An arginine on one of the target's helices dominated this site, surrounded by acidic side chains from the starting nanobody and lying near a strand edge where CDR3 paired backbone to backbone. The target was a nuclear transport factor 2 family protein. Every structure and outcome here came from calculation, and none was tested by experiment.

Target sequence: MYSLILLTIVDNEQCHEHKKRNPTQHIVNINIQSMNEISLNSENYIKIENVIRRYLDILYKGDIDLIEKVFLKEATVNSVTDGKIISIDMVGFRERIATRSSPESSGEKRDDKIIMIDISSPTTAMARVECMILKNHYTDYLSLIKVNEKWGIISKVFHMNPET

Starting nanobody: QVQLVETGGGLVQAGGSLRLSCVASGGDFVIVEMGWFRQAPGKERDFVAGIDIMDGRIYYQDSVKGRFTISRDNAKNTVYLQMNSLKPEDTAVYYCKATIYPFSRRYSLDHVWGRGTLVTVSS

Structure prediction before any mutation:
Amino acid sequence: MYSLILLTIVDNEQCHEHKKRNPTQHIVNINIQSMNEISLNSENYIKIENVIRRYLDILYKGDIDLIEKVFLKEATVNSVTDGKIISIDMVGFRERIATRSSPESSGEKRDDKIIMIDISSPTTAMARVECMILKNHYTDYLSLIKVNEKWGIISKVFHMNPET
Amino acid sequence: QVQLVETGGGLVQAGGSLRLSCVASGGDFVIVEMGWFRQAPGKERDFVAGIDIMDGRIYYQDSVKGRFTISRDNAKNTVYLQMNSLKPEDTAVYYCKATIYPFSRRYSLDHVWGRGTLVTVSS
Repeated sequence: MYSLILLTIVDNEQCHEHKKRNPTQHIVNINIQSMNEISLNSENYIKIENVIRRYLDILYKGDIDLIEKVFLKEATVNSVTDGKIISIDMVGFRERIATRSSPESSGEKRDDKIIMIDISSPTTAMARVECMILKNHYTDYLSLIKVNEKWGIISKVFHMNPET
Repeated sequence: QVQLVETGGGLVQAGGSLRLSCVASGGDFVIVEMGWFRQAPGKERDFVAGIDIMDGRIYYQDSVKGRFTISRDNAKNTVYLQMNSLKPEDTAVYYCKATIYPFSRRYSLDHVWGRGTLVTVSS
């Protein structure tokens, strides 16, 4: 699958009777396809970044109303706790956010960042984010998919490093 | 079935100290959160302190900050509440609560309560 948009060489084409159209057409076709791929990736990157920033708002502000806008209902939150696997669904995740004080309400300085966004296809991406909460360092790996033209988180896997 | 057993309650004079313990046992599970609530006569059960083991955060009610310290023994499924500088208004039944991940069911969390231990702070 590919998108081809033909760009004609502007102004300099006055000399184009000496150029082979097939080679010029091929170069322009490749450049148009690359520009289309960059544009699609830029659009998806912006959309994914917005999802992730809303995710970070859930954590910092405790904004449970954002959960359904950020996570697919099938999503899970996964970690190793006391040497054992824990995998909870969105009911459990919502409960945990709703029943505890948020970092914002506790007066904590916001300290989060997006480390990497990797888009592998029009429907599949991952992100790595980091944050500090009460001197604990968190690394989140987020897997995202696009369904019905909406990006959402389908999996969170995280690790907490306690303060040193 | 998971059970929580509180110990360490009793009578103490104002300004004194007590240490509560809560041991979780029974069944195949991981503790996700563990903490303490209290209920004074005629009042609703109030949050006191808690440890979220999954994300490593510790929480205190404002009225107990600096006086109470929650901690846990990672090896023993035990949480402690060290209560210092006790006041008569701390008089209540103290309940242990745990949120657990039971391996018998995936993706779900269960809540378990202890039967409570009475703390009386006399003036």

Numbering runs sequentially along each chain, without antibody conventions. That arginine, target R96, formed salt bridges with binder E33, D52 and D55. All mutations were in the binder, and each mutant was compared with the parent, the best design up to that point.

The first mutant was V30→T/D55→L/Y107→H/S108→K. V30 in CDR1 had touched target T81, K84 and I86, and D55 in CDR2 had paired with target R96 and R100. In CDR3, Y107 had lain against target T76, S87 and D89, while S108 had no steady partner. The set was predicted to strengthen binding and became the parent. L55 traded its salt bridges for packing on target Y138 and F158, H107 hydrogen-bonded to target S87, K108 paired with target D89, and T30 lost T81. Covering aromatic surface and matching a charge both plausibly helped.

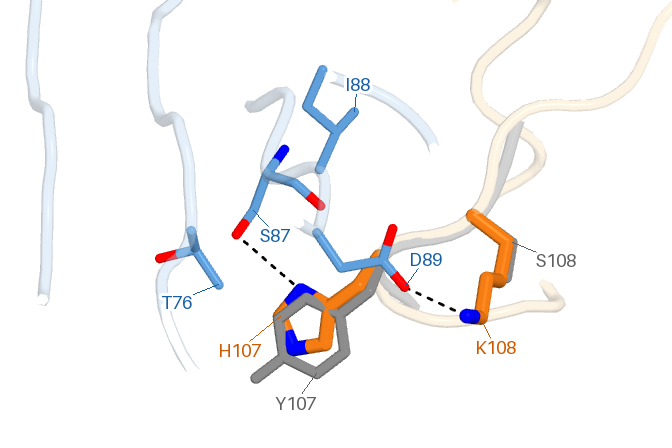
Y107→H/S108→K beside target T76, S87, I88 and D89, with old side chains gray, new ones orange and the target blue. The close-ups each come from a single predicted structure, whose polar contacts are dashed; some don't hold up in repeat predictions, and the text doesn't count them.

In I31→L/I53→G, the CDR1 isoleucine had only grazed target T81, and the CDR2 one T81 and D82. Affinity was expected to fall sharply, and no reliable binding pose emerged. Such light contacts did not explain this, though glycine may have loosened CDR2.

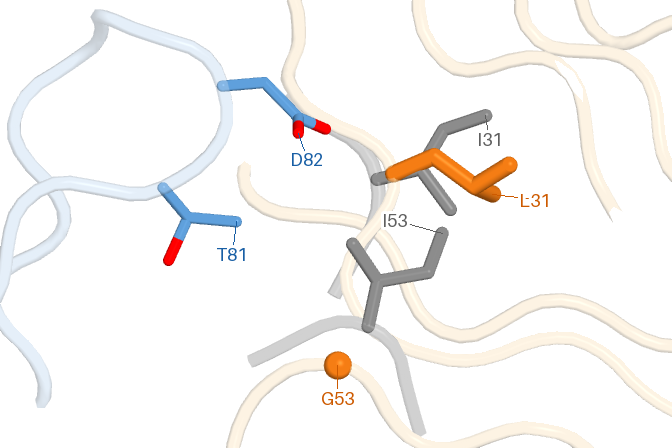
I53→G/I31→L near target T81 and D82.

D52→N/F103→Y altered a partner of target R96 and a CDR3 ring resting on target K84 and I85. The calculation strongly disfavored it and could not place the nanobody with confidence. Asparagine keeps aspartate's shape without its charge, making the salt bridge a likely casualty.

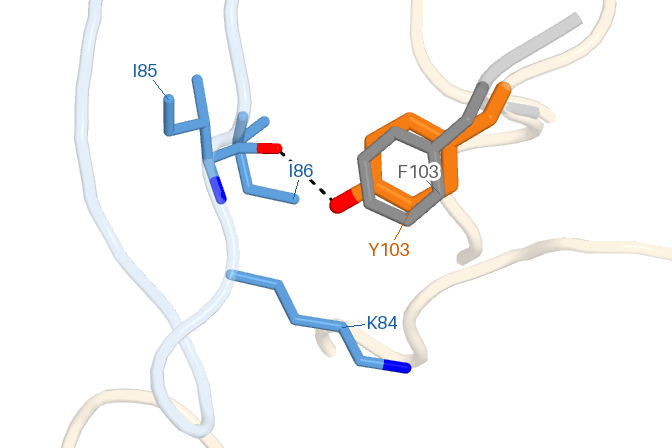
F103→Y beside target K84, I85 and I86.

Next came R57→G/Y101→F. R57 in CDR2 had sat near the like charge of target R100, and Y101 in CDR3 had packed on target I86 and S87, hydrogen-bonding to the S87 backbone. Binding was predicted to weaken greatly. F101 kept the packing but lost the bond, G57 hardly reached target N136, and binder G56 lost its backbone bond to N136. These losses apparently outweighed any relief of repulsion.

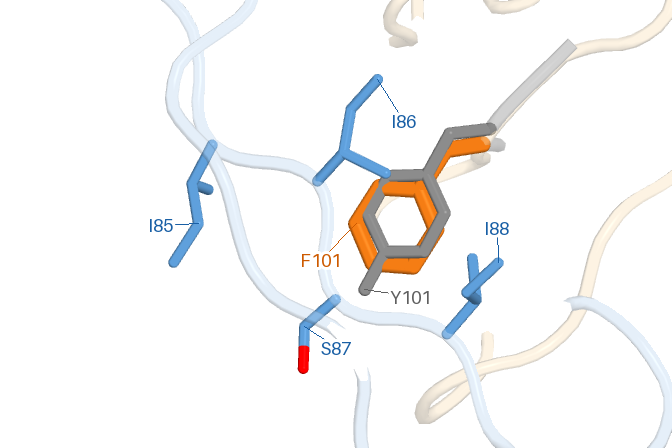
Y101→F against target I85 through I88.

H107→I/L109→F replaced the histidine bonded to target S87 and D89 and a CDR3 leucine lying on target I88 and R96. It was computed to be highly unfavorable. I107 bonded to S87 only through its backbone, F109 additionally reached target G92, and binder M54 left target I86 and F158. Lost polar bonds or crowding by the larger ring could have been responsible.

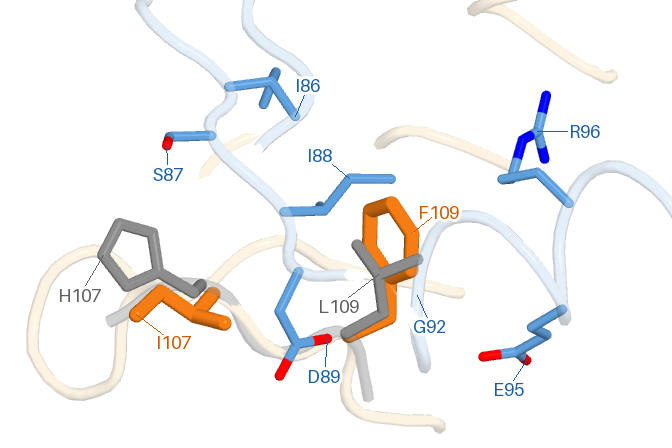
H107→I/L109→F with target I86 through D89, G92, E95 and R96.

F103→D/H107→R changed the ring on target K84 and I85 and the histidine along target S87 to D89. This was predicted to be very harmful. D103 found no steady partner despite the nearby lysine, R107 lost the S87 bonds, and binder K108 lost its salt bridge. The strand pairing had probably been disturbed.

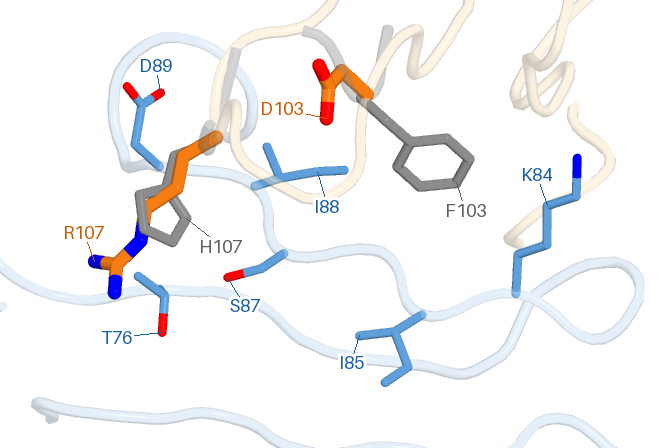
H107→R/F103→D near target T76, K84, I85 and S87 through D89.

D52→E/L109→A involved two residues touching target R96, the leucine also covering target I88. Much lower affinity was expected, with no dependable pose. Glutamate may have held the charge too far out, or alanine may have left I88 uncovered.

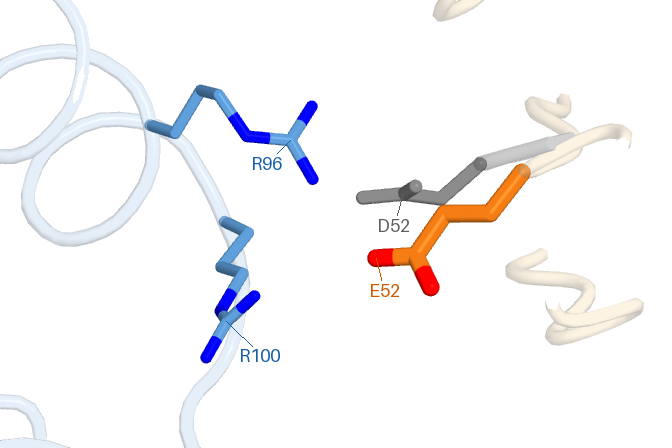
D52→E laid onto the parent's pose, with target R96 and R100.

I31→L/D52→N/L55→K/L109→A affected a faint contact with target T81, the salt bridge to target R96, and packing on target Y138, F158 and I88. The calculation heavily disfavored it and settled on no trustworthy complex. Removing an acid and adding a lysine near target R96 and R100 probably made the charges clash.

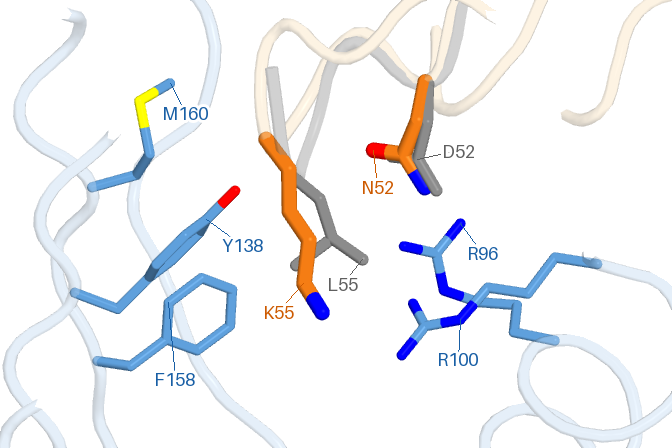
L55→K/D52→N laid onto the parent's pose, with target R96, R100, Y138, F158 and M160.

I31→L/R57→I again changed the residue brushing target T81 and the arginine near target R100. This mutant was expected to enhance affinity and became the parent. I57 packed on target L134, while L31 remained peripheral. New backbone bonds joined binder F29 to target K84 and binder L55 to target N136. Isoleucine likely suited position 57 because it removed the repulsion and, unlike glycine, offered a nonpolar surface. Leucine at 31 was evidently tolerable.

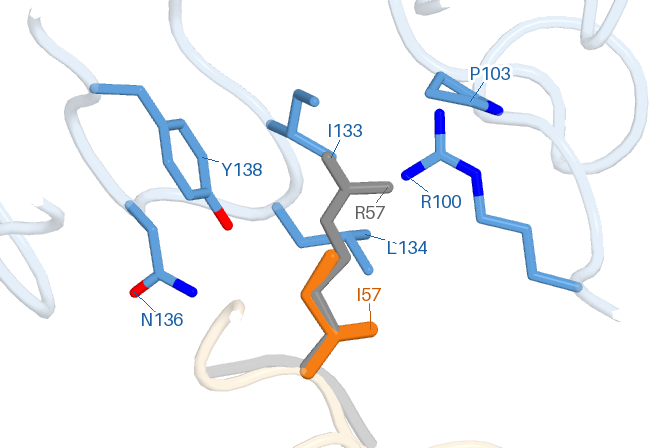
R57→I among target R100, P103, I133, L134, N136 and Y138.

L55→W/Y101→M/H107→F/L109→Y replaced the leucine on target Y138 and F158, both residues hydrogen-bonded to target S87, and the leucine on target I88, G92 and R96. It was predicted to weaken binding severely. W55 reached target F93 and R96, and Y109 bonded to the S87 backbone. However, M101 made only glancing contact, F107 made no hydrogen bonds, and binder K108 left target D89. Added bulk seemed a poor substitute for the strand's polar contacts.

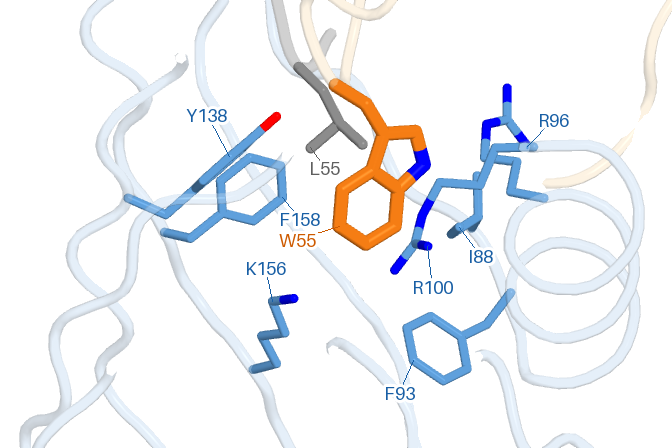
L55→W among target I88, F93, R96, R100, Y138, K156 and F158.

D52→Y/L55→S/G56→A/L109→D altered the salt bridge to target R96, the backbone bond from G56 to target N136, and the leucines on target F158 and I88. The result was computed to be strongly unfavorable, and no credible pose was found. Losing an ion pair and both hydrophobic side chains together may have left too little to hold the site.

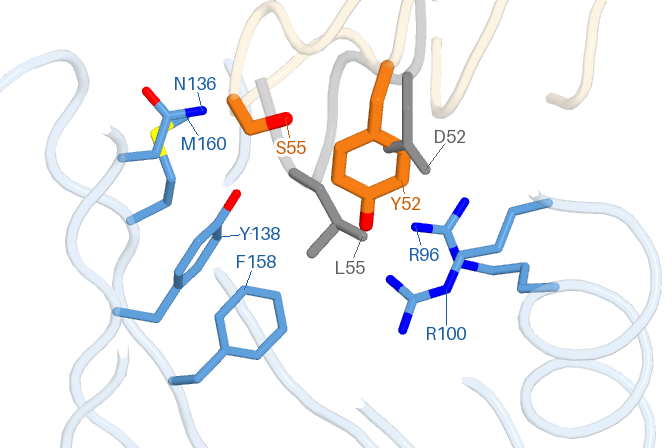
L55→S/D52→Y laid onto the parent's pose, with target R96, R100, N136, Y138, F158 and M160.

In CDR1, L31→M/V32→T changed a leucine skimming target T81 and I86 and a valine packed on I86. A large drop in affinity was predicted. T32 scarcely met I86, binder E33 lost its salt bridge to target R96, and binder F29 lost its bond to target K84. A hydroxyl may have suited this nonpolar spot poorly and shifted the loop.

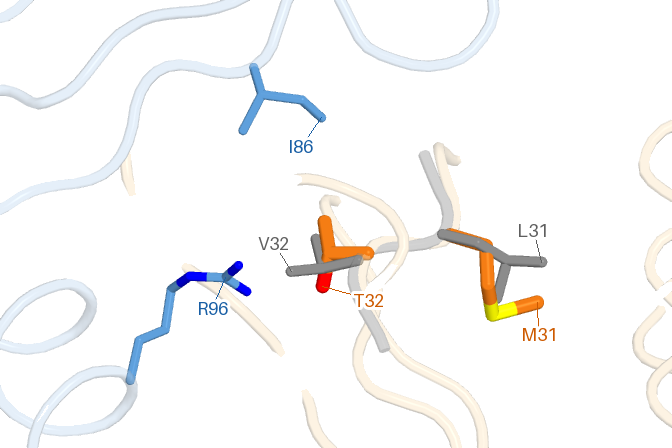
V32→T/L31→M beside target I86 and R96.

V32→F/H107→Y changed the same valine on target I86 and the histidine along target S87 to D89. It was predicted to be highly harmful, leaving the pose uncertain. Tyrosine had fitted at 107 in the starting design, so crowding by F32 was the likelier cause.

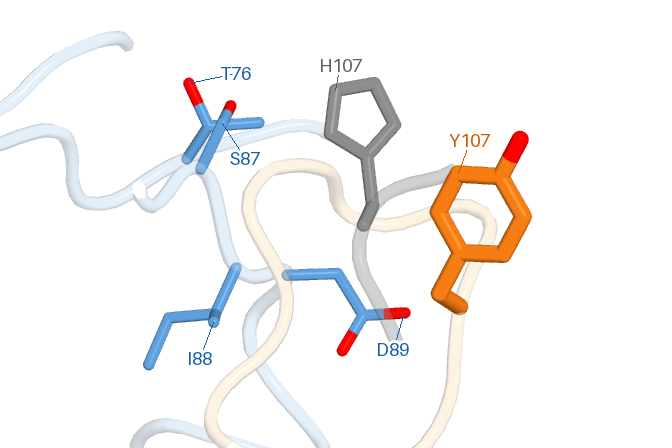
H107→Y laid onto the parent's pose, with target T76, S87, I88 and D89.

I53→V/F103→P shortened a side chain on target T81 and removed the ring on target K84. The pair was predicted to be harmless but no better, so the parent stayed. V53 still touched T81, whereas P103 had no steady contact, suggesting that the ring's packing was dispensable.

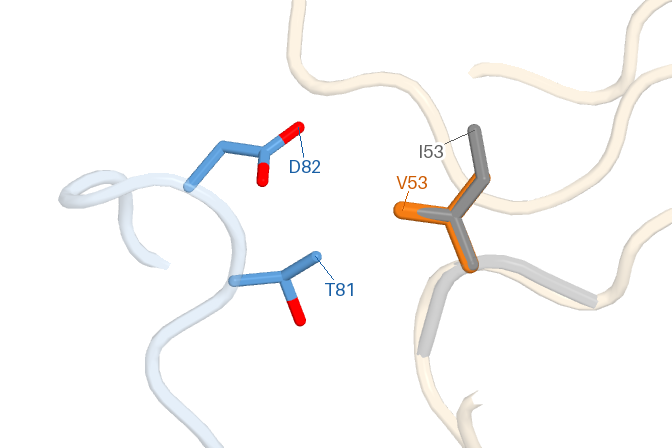
I53→V near target T81 and D82.

F103→Y/R106→P changed that ring on target K84 and a CDR3 arginine with no lasting target contact. The calculation favored it, and it became the parent. Y103 packed on target K84 and I85 and hydrogen-bonded to the I85 backbone, while binder D28 gained a salt bridge to K84. P106 had no steady contact but may have stiffened the loop, so the credit could not be divided. The result also pointed to D52→N as the problem when Y103 was tried earlier.

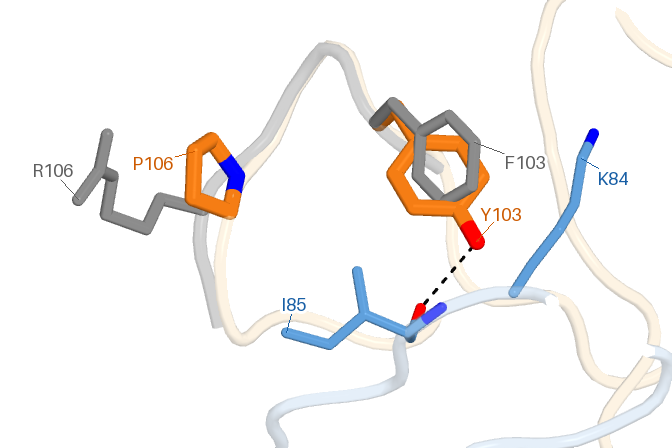
F103→Y/R106→P beside target K84 and I85.

This last mutant was the best overall, with a confidently modelled interface and far stronger predicted binding than the start. It carried V30→T/I31→L/D55→L/R57→I/F103→Y/R106→P/Y107→H/S108→K.

Final nanobody: QVQLVETGGGLVQAGGSLRLSCVASGGDFTLVEMGWFRQAPGKERDFVAGIDIMLGIIYYQDSVKGRFTISRDNAKNTVYLQMNSLKPEDTAVYYCKATIYPYSRPHKLDHVWGRGTLVTVSS

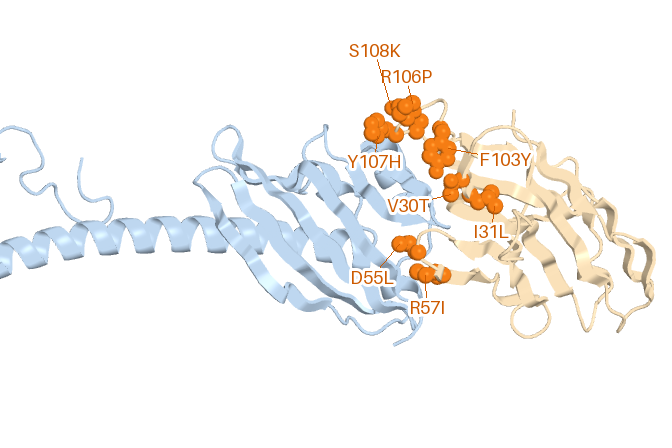
The final complex, with the target pale blue, the binder pale orange and side chains that differ from the start as orange spheres.

Overall, the predictions favored acids at binder 33 and 52 facing target R96, and moderately sized nonpolar residues at 32, 54, 55, 57 and 109 around target I86, I88, L134, Y138 and F158. Along the target strand from I85 to D89, they favored hydrogen-bonding side chains (binder Y101, Y103 and H107), with K108 opposite target D89. Mutations were always combined, so each preference is an inference. The designs that fared worst in the calculation included those that replaced D52, V32 or L109, put glycine at 53 or 57, or gave up side-chain hydrogen bonds to target S87. Positive charge near target R96 and R100 also looked best avoided.